User: Which surface of the ribosome maturation factor RimM, from Chloroflexota, does this 66-residue minibinder cover?

Target: MSNPNDPTPENQDSGSPIPGEPEFLAVGKLLRTHGLHGEMHLALWTDFPERLQPGVQVYVGKAHQPVHIKNLRGAEDDPLIAFAEFDNREDAAQFRNQVVFVRTADLPPLPDDEIYLHQLIGLRVVQDEDGAALGVLAEILETGANDVFLVRRENGPDLLLPDIDSVILKINLDQGEIRVHLLPGLLPEV

Starting binder: GLRLQQALRFIANSGEPWIFMQFRDDDGETVYLSAKLDADGEADPDTVEEVDRVYFKKPKVRRRRN

A model of the two together, with the target as the first chain:
Amino acid sequence: MSNPNDPTPENQDSGSPIPGEPEFLAVGKLLRTHGLHGEMHLALWTDFPERLQPGVQVYVGKAHQPVHIKNLRGAEDDPLIAFAEFDNREDAAQFRNQVVFVRTADLPPLPDDEIYLHQLIGLRVVQDEDGAALGVLAEILETGANDVFLVRRENGPDLLLPDIDSVILKINLDQGEIRVHLLPGLLPEV
Amino acid sequence: GLRLQQALRFIANSGEPWIFMQFRDDDGETVYLSAKLDADGEADPDTVEEVDRVYFKKPKVRRRRN
Repeated sequence: MSNPNDPTPENQDSGSPIPGEPEFLAVGKLLRTHGLHGEMHLALWTDFPERLQPGVQVYVGKAHQPVHIKNLRGAEDDPLIAFAEFDNREDAAQFRNQVVFVRTADLPPLPDDEIYLHQLIGLRVVQDEDGAALGVLAEILETGANDVFLVRRENGPDLLLPDIDSVILKINLDQGEIRVHLLPGLLPEV
Repeated sequence: GLRLQQALRFIANSGEPWIFMQFRDDDGETVYLSAKLDADGEADPDTVEEVDRVYFKKPKVRRRRN
């Protein structure tokens, strides 16, 4: 079997509720084992670690293998996770370096004034001034400053937009669009 | 080596100027770097960080405008 999907740049979703929306979202990466009873160090990537409770079903690896959290404990900067299905070091070790996912359908609802970033993937991006279609939002890149929206264009290089109020003007989930203002110099240079 | 594909300059919400750069490496992979800009408009080398592609579309919340 050649070239399984790269967990970091994940283009393949199954069962996305809308075009481009992923079925699974990464929440962390399993690192080295800890002890003899199936605990592993976990690199957390989610803003919502409180949702990783004992009994919760999550999904591991490119196959999205379903497992249930048995235990999540330890320091905030070095959490340890164990799964009900793998309670010894040998079984757990097979998952070293695997990504842990949650299903988007399992996420809790948000207050009306919030949205999940994954809901933006696949939306049309249009320039507010003239309605010109720029492309489709393909990724959001997390920086040390504002996030950067990567817009996939049908023809031409990807368009990079900072998620700042002067650029990202309106997000309309019902209409499936993100309205933006292109500052001078935002179009890609070759 | 890294071959620059494009760069984005912007003023972050913090008020500080930043640069975000997209490169292609020798294997054809895309690499992203970010840095603060100094007074001359150049990337401050002490602030350069490799930015991972957050392709997993992690469950991150954004405040919605009215």

Reply: Its sheet covers a largely hydrophobic patch around target Leu141, Val148, Leu160 and Pro162, while its tail follows the target strand containing Ile115. All structures and binding effects here are computed, with none measured at the bench. Each variant is compared with the parent sequence, meaning the best design so far.

User: Does F20A weaken binding?

Reply: No, predicted binding looks unaffected. Binder Phe20 rests against target Leu141, Thr143, Val148 and Leu160, whereas alanine only grazes the last two. Binder Leu8 and Phe10 pick up contacts, which may compensate. The parent sequence stays, since only improvements carry forward.

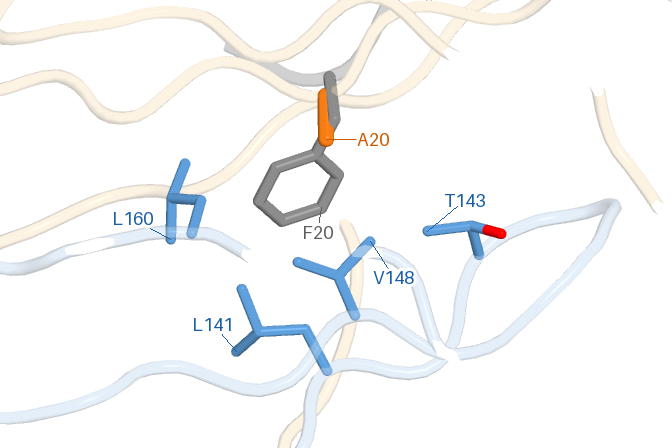
F20A, with the old side chain gray, the new one orange, and target Leu141, Thr143, Val148 and Leu160 blue. The close-ups each come from a single predicted structure, whose polar contacts are dashed; the text counts only contacts that most of the models share.

User: Which direction does binding move with F10S?

Reply: Sharply downward, in the prediction. Binder Phe10 lies against target Ala145 and Pro162, and with serine the binder cannot be placed reliably. A small polar group probably cannot cover this nonpolar spot.

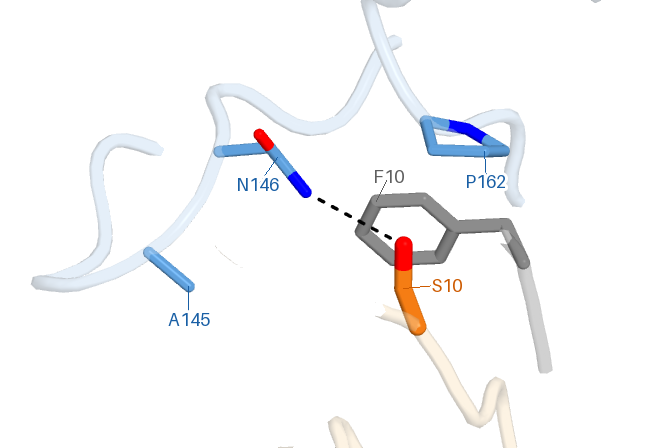
F10S beside target Ala145, Asn146 and Pro162.

User: What is the expected effect of F20G?

Reply: It is expected to diminish binding greatly. No dependable bound arrangement emerges. Since alanine is tolerated here, losing the ring is unlikely to be the whole cause; flexible glycine may destabilize the binder's second strand.

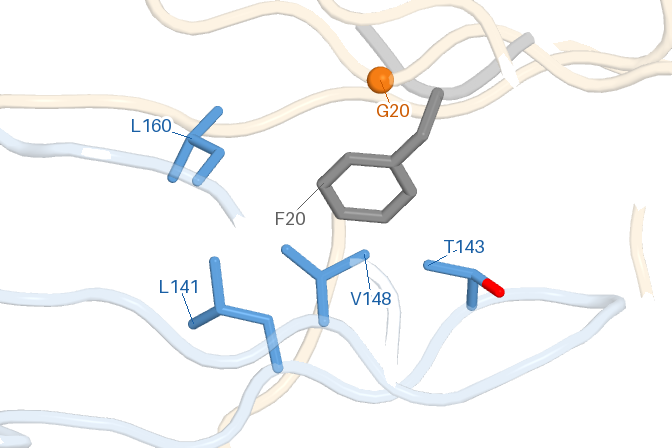
F20G facing target Leu141, Thr143, Val148 and Leu160.

User: After A12N, does the binder bind more or less avidly?

Reply: Less avidly, as modelled. Both side chains only brush target Ala145 and Asn146. However, binder Phe10 loses target Ala145 and binder Trp18 loses target Gly144, suggesting a poorer fit against that loop despite a new hydrogen bond nearby.

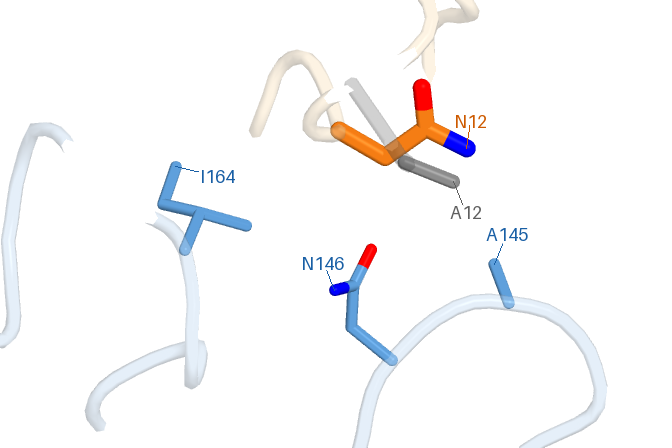
A12N near target Ala145, Asn146 and Ile164.

User: What would you anticipate from Q6K+L8Y+K57I+R64N?

Reply: A decline in predicted binding. The binder shifts, and its Ile57 gains packing around target Leu25 and Val27. But Lys6 drops the hydrogen bond to target Asp158, Tyr8 leaves target Val148 and Pro162, and Asn64 gives up the backbone pairing with target Asp113. No single swap can be blamed.

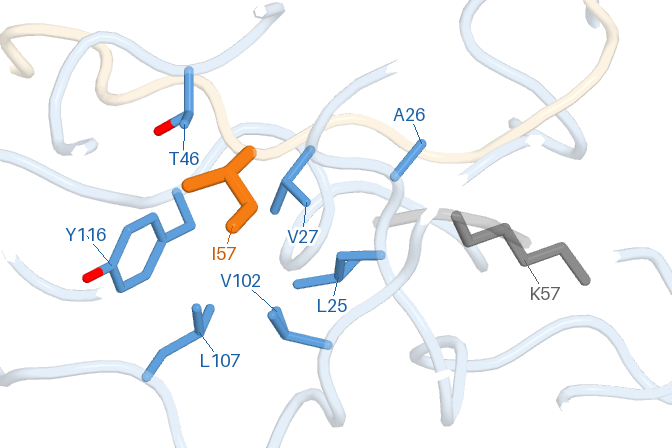
K57I near target Leu25, Val27, Leu107 and Tyr116, with the old binder overlaid on the new pose.

User: Is R62L+R63K beneficial, detrimental or neutral?

Reply: Neutral, by prediction. The arginines' salt bridges to target Asp163 and Asp113 disappear, as does backbone pairing with target Ile115. Binder Leu62 packs against that isoleucine, and binder Lys57 gains a salt bridge to target Glu142, possibly offsetting the losses.

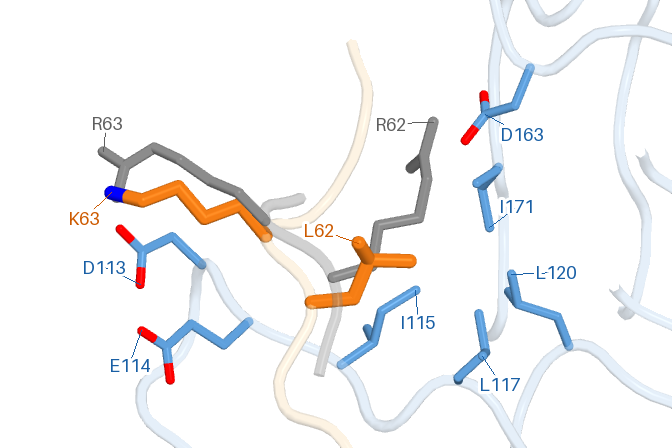
R62L+R63K alongside target Asp113, Ile115, Leu117 and Asp163.

User: Does Y55W weaken binding?

Reply: No, computed binding is about the same. Binder Tyr55 leans on target Glu139, while tryptophan finds no lasting partner, so that contact probably contributes little.

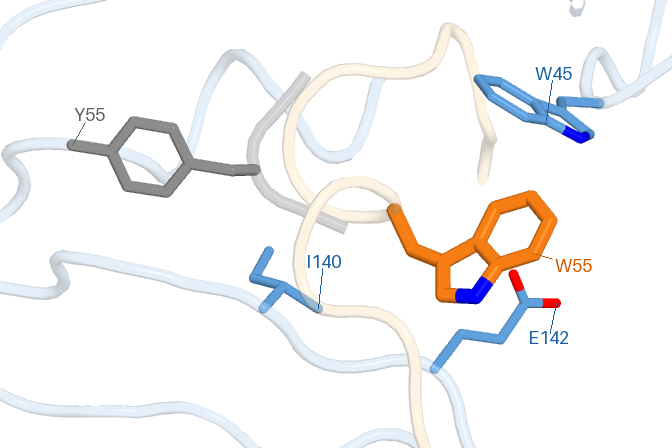
Y55W near target Trp45, Ile140 and Glu142, with the old binder overlaid on the new pose.

User: Which way does binding move with L8W?

Reply: Downward, as predicted for this complex. Binder Leu8 fits among target Val148, Leu160 and Pro162. Tryptophan retains only Leu160 of these and hydrogen-bonds to the backbone of target Asp158. Binder Phe10 and Asn13 also lose contacts, suggesting the double ring is too bulky.

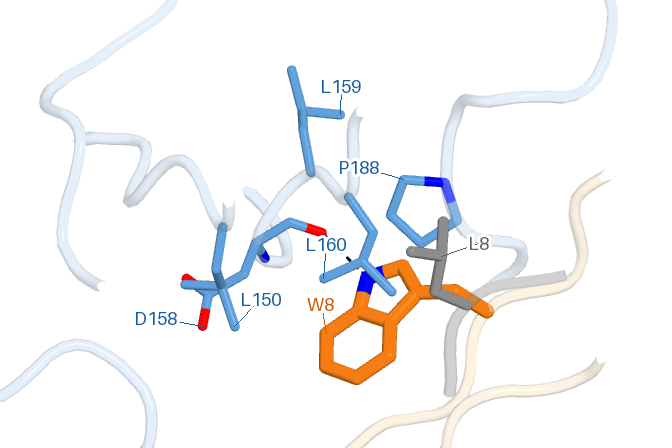
L8W near target Leu150, Asp158 and Leu160, with the old binder overlaid on the new pose.

User: Briefly, what effect should F56H have?

Reply: It is expected to enhance binding. Binder Phe56 touches target Thr8 and pairs with the backbone of target Ala26. Histidine instead settles against target Ile121, Glu139 and Ile140, hydrogen-bonding to the Ile140 backbone. A compact polar ring seems to suit this mixed surface. This variant becomes the parent sequence.

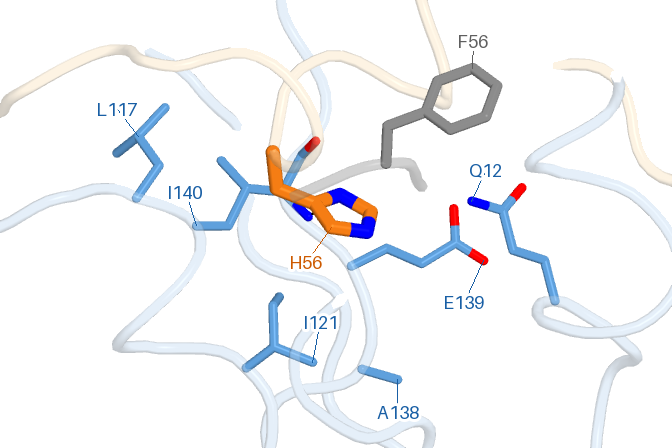
F56H near target Ile121, Glu139 and Ile140, with the old binder overlaid on the new pose.

User: After Y55A+K58Q, is binding more or less avid?

Reply: More avid, the predictions suggest. Binder Tyr55 now lies against target Leu117, Ile140, Glu142 and Asp147; alanine keeps Ile140 and Glu142 and adds backbone pairing with Ile140, perhaps because it allows a closer approach. Binder position 58 moves from target Trp45 to Ala26. Both swaps carry forward, though their contributions cannot be separated.

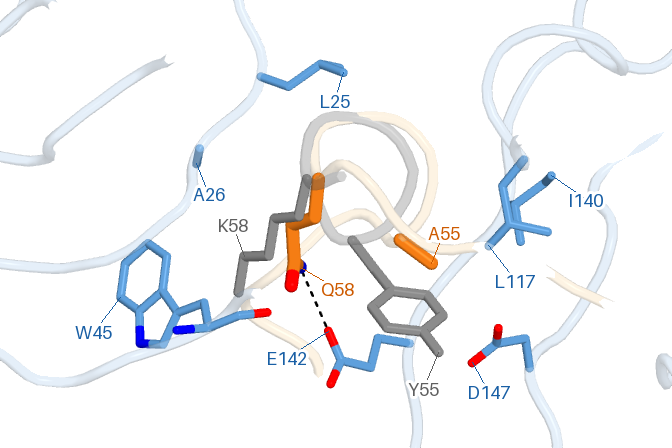
Y55A+K58Q among target Ala26, Trp45, Ile140 and Glu142.

User: What outcome would you anticipate for F10I+Q58I?

Reply: A large predicted decline. Binder Ile10 keeps target Ala145 but misses Pro162, while binder Ile58 trades target Ala26 for Trp45. Binder Asn13 also loses its hydrogen bond to target Asn146. A need for the ring at position 10 would agree with F10S, but either swap could contribute.

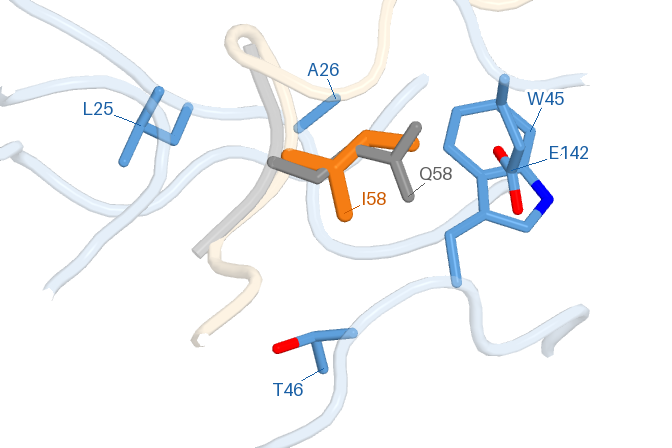
Q58I beside target Leu25, Ala26 and Trp45.

User: Choose a label for K60F+V61F: beneficial, detrimental or neutral.

Reply: Strongly detrimental, as computed. In the parent sequence, Lys60 forms a salt bridge with target Glu142, and Val61 nestles among target Phe48, Leu110, Ile115 and Tyr116. The variant yields no trustworthy complex, so lost charge and crowding are only possible explanations.

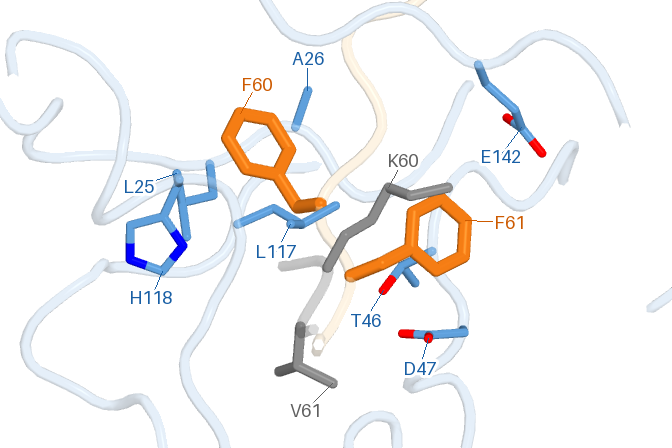
K60F+V61F near target Asp47, Leu117 and Glu142.

User: Does F10Y+H56F weaken binding?

Reply: Yes, it is predicted to. Binder Tyr10 keeps target Pro162 and hydrogen-bonds to the backbone of target Asn146. Binder Phe56 still touches target Ile121 but lacks histidine's hydrogen bond to target Ile140. Undoing the earlier histidine gain plausibly matters, although this pair does not isolate it.

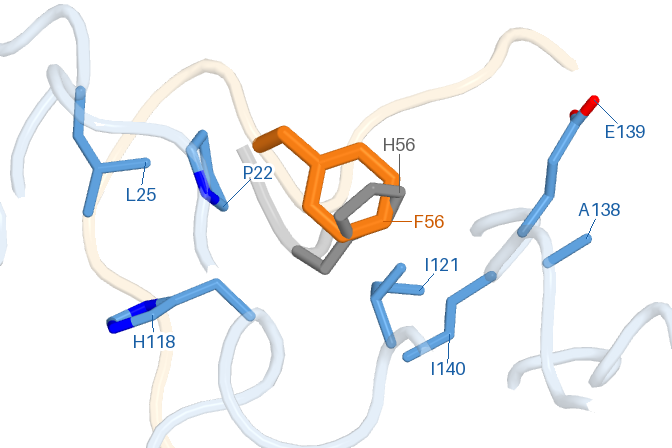
H56F among target Pro22, His118, Ile121 and Ile140.

User: In which direction does K60Y move binding?

Reply: Far downward, by prediction. Tyrosine preserves the backbone pairing and packing with target Leu117 but loses the salt bridge to target Glu142. Binder Ala55 and His56 lose packing too, so lysine's charge may help seat the whole loop.

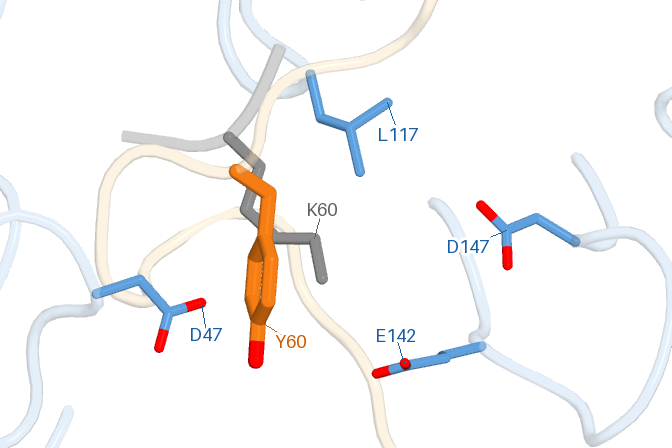
K60Y beside target Asp47, Leu117, Glu142 and Asp147.

User: What is the expected effect of N13D+K60H?

Reply: It is expected to diminish binding. Binder Asp13 adds a hydrogen bond to target Asn146, and binder His60 adds one to target Asp47. The salt bridge to target Glu142 is again missing, which may outweigh both, though the swaps are not assessed separately.

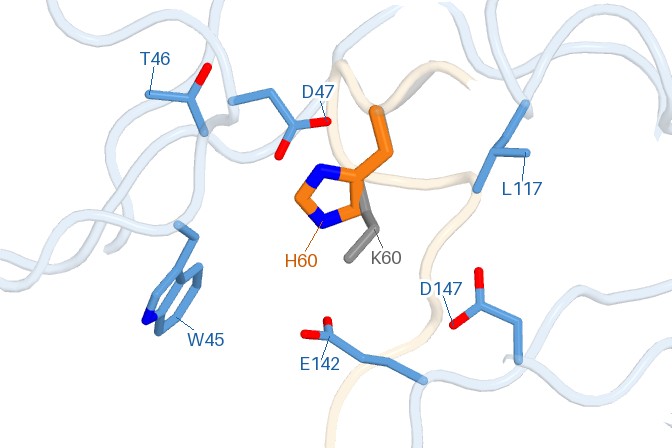
K60H near target Asp47, Leu117 and Glu142.

User: After F10Y+P59M, does the binder hold on more or less avidly?

Reply: Apparently neither; modelled binding looks unchanged. Binder Tyr10 keeps target Pro162 and exchanges Ala145 for Ile164. Binder Met59 reaches target Phe48, Leu107 and Pro108 and adds backbone hydrogen bonds, but gives up proline's packing against target Leu25 and Thr46. Gains and losses may cancel, and neither swap is kept.

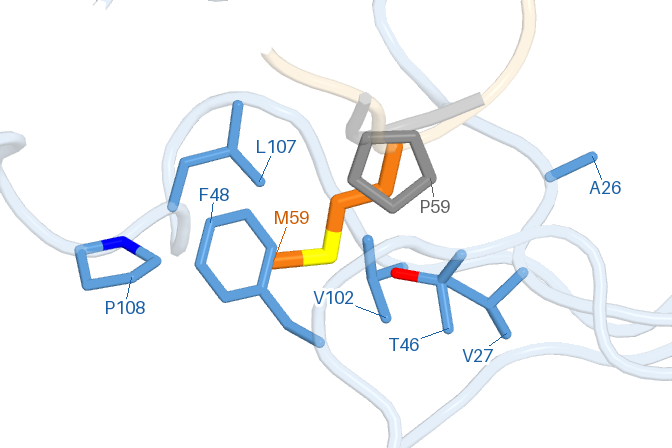
P59M among target Val27, Phe48, Leu107 and Pro108.

User: What would you anticipate from L8F+S34Y+V54N+Q58K?

Reply: An improvement in predicted binding. Binder Phe8 keeps leucine's partners and also reaches target Leu186. Binder Tyr34 covers target Thr143 and Gly144, which serine only skims, and hydrogen-bonds to the Gly144 backbone. Binder Asn54 has no stable contact, while binder Lys58 touches target Trp45 as well as Ala26. Fuller packing across the sheet may explain the gain, but no swap earns individual credit. All four enter the parent sequence.

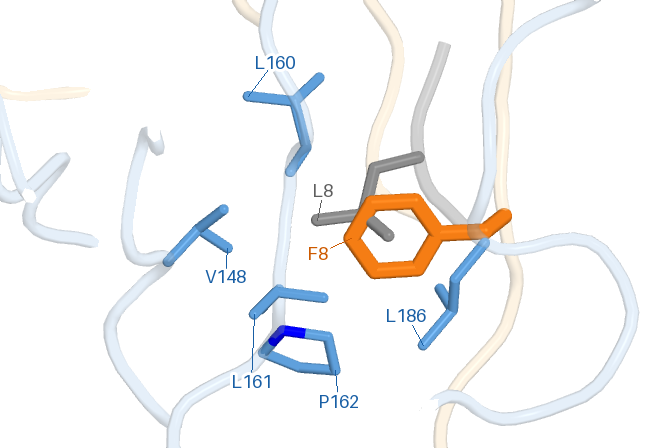
L8F facing target Val148, Leu160, Pro162 and Leu186.

User: Is A55N beneficial, detrimental or neutral?

Reply: Detrimental, in the prediction. Binder Ala55 now touches just target Glu142. Asparagine adds packing against target Leu117 and Ile140, plus hydrogen bonds with Ile140 and Asp147, while binder His56, Lys58 and Arg62 lose some packing. The contacts do not clearly explain the decline.

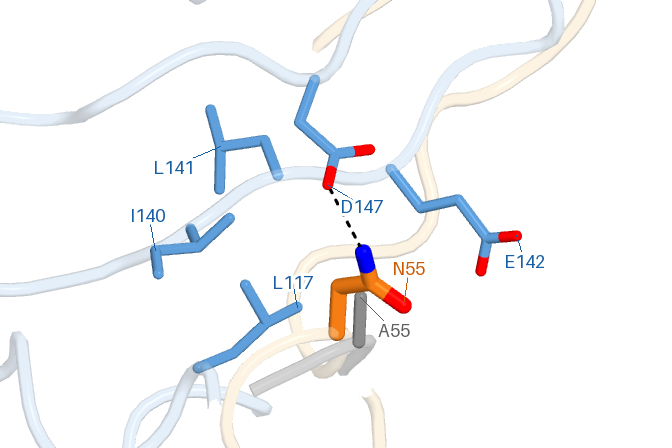
A55N among target Leu117, Ile140, Glu142 and Asp147.

User: Which design ranks highest overall?

Reply: The one carrying L8F+S34Y+V54N+Y55A+F56H, with position 58 back at its original lysine. It is predicted to bind far better than the start, with a confidently modelled interface.

Final binder: GLRLQQAFRFIANSGEPWIFMQFRDDDGETVYLYAKLDADGEADPDTVEEVDRNAHKKPKVRRRRN

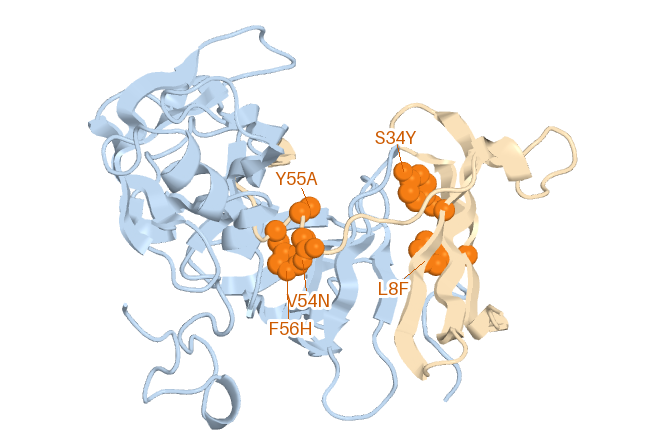
The final complex, with the target pale blue, the binder pale orange, and side chains that differ from the start as orange spheres.

User: What does this target want from a binder?

Reply: On the binder's sheet, the predictions favor leucine or phenylalanine at position 8, over target Val148 and Leu160, and an aromatic ring at 10, against target Pro162. Tyrosine at 34 belongs to a favorable combination, and position 20 accepts phenylalanine or alanine.

In the binder's loop and tail, they favor a small alanine at 55, histidine at 56 to bond with the backbone of target Ile140, and lysine at 60 to pair with target Glu142. The best design also keeps its Val61 in the pocket by target Phe48, and its backbone paired with target Asp113, Ile115 and Leu117.

They argue against tryptophan at binder position 8, serine at 10, asparagine at 12 or 55, glycine at 20, and trading the positive charge at 60 for a ring.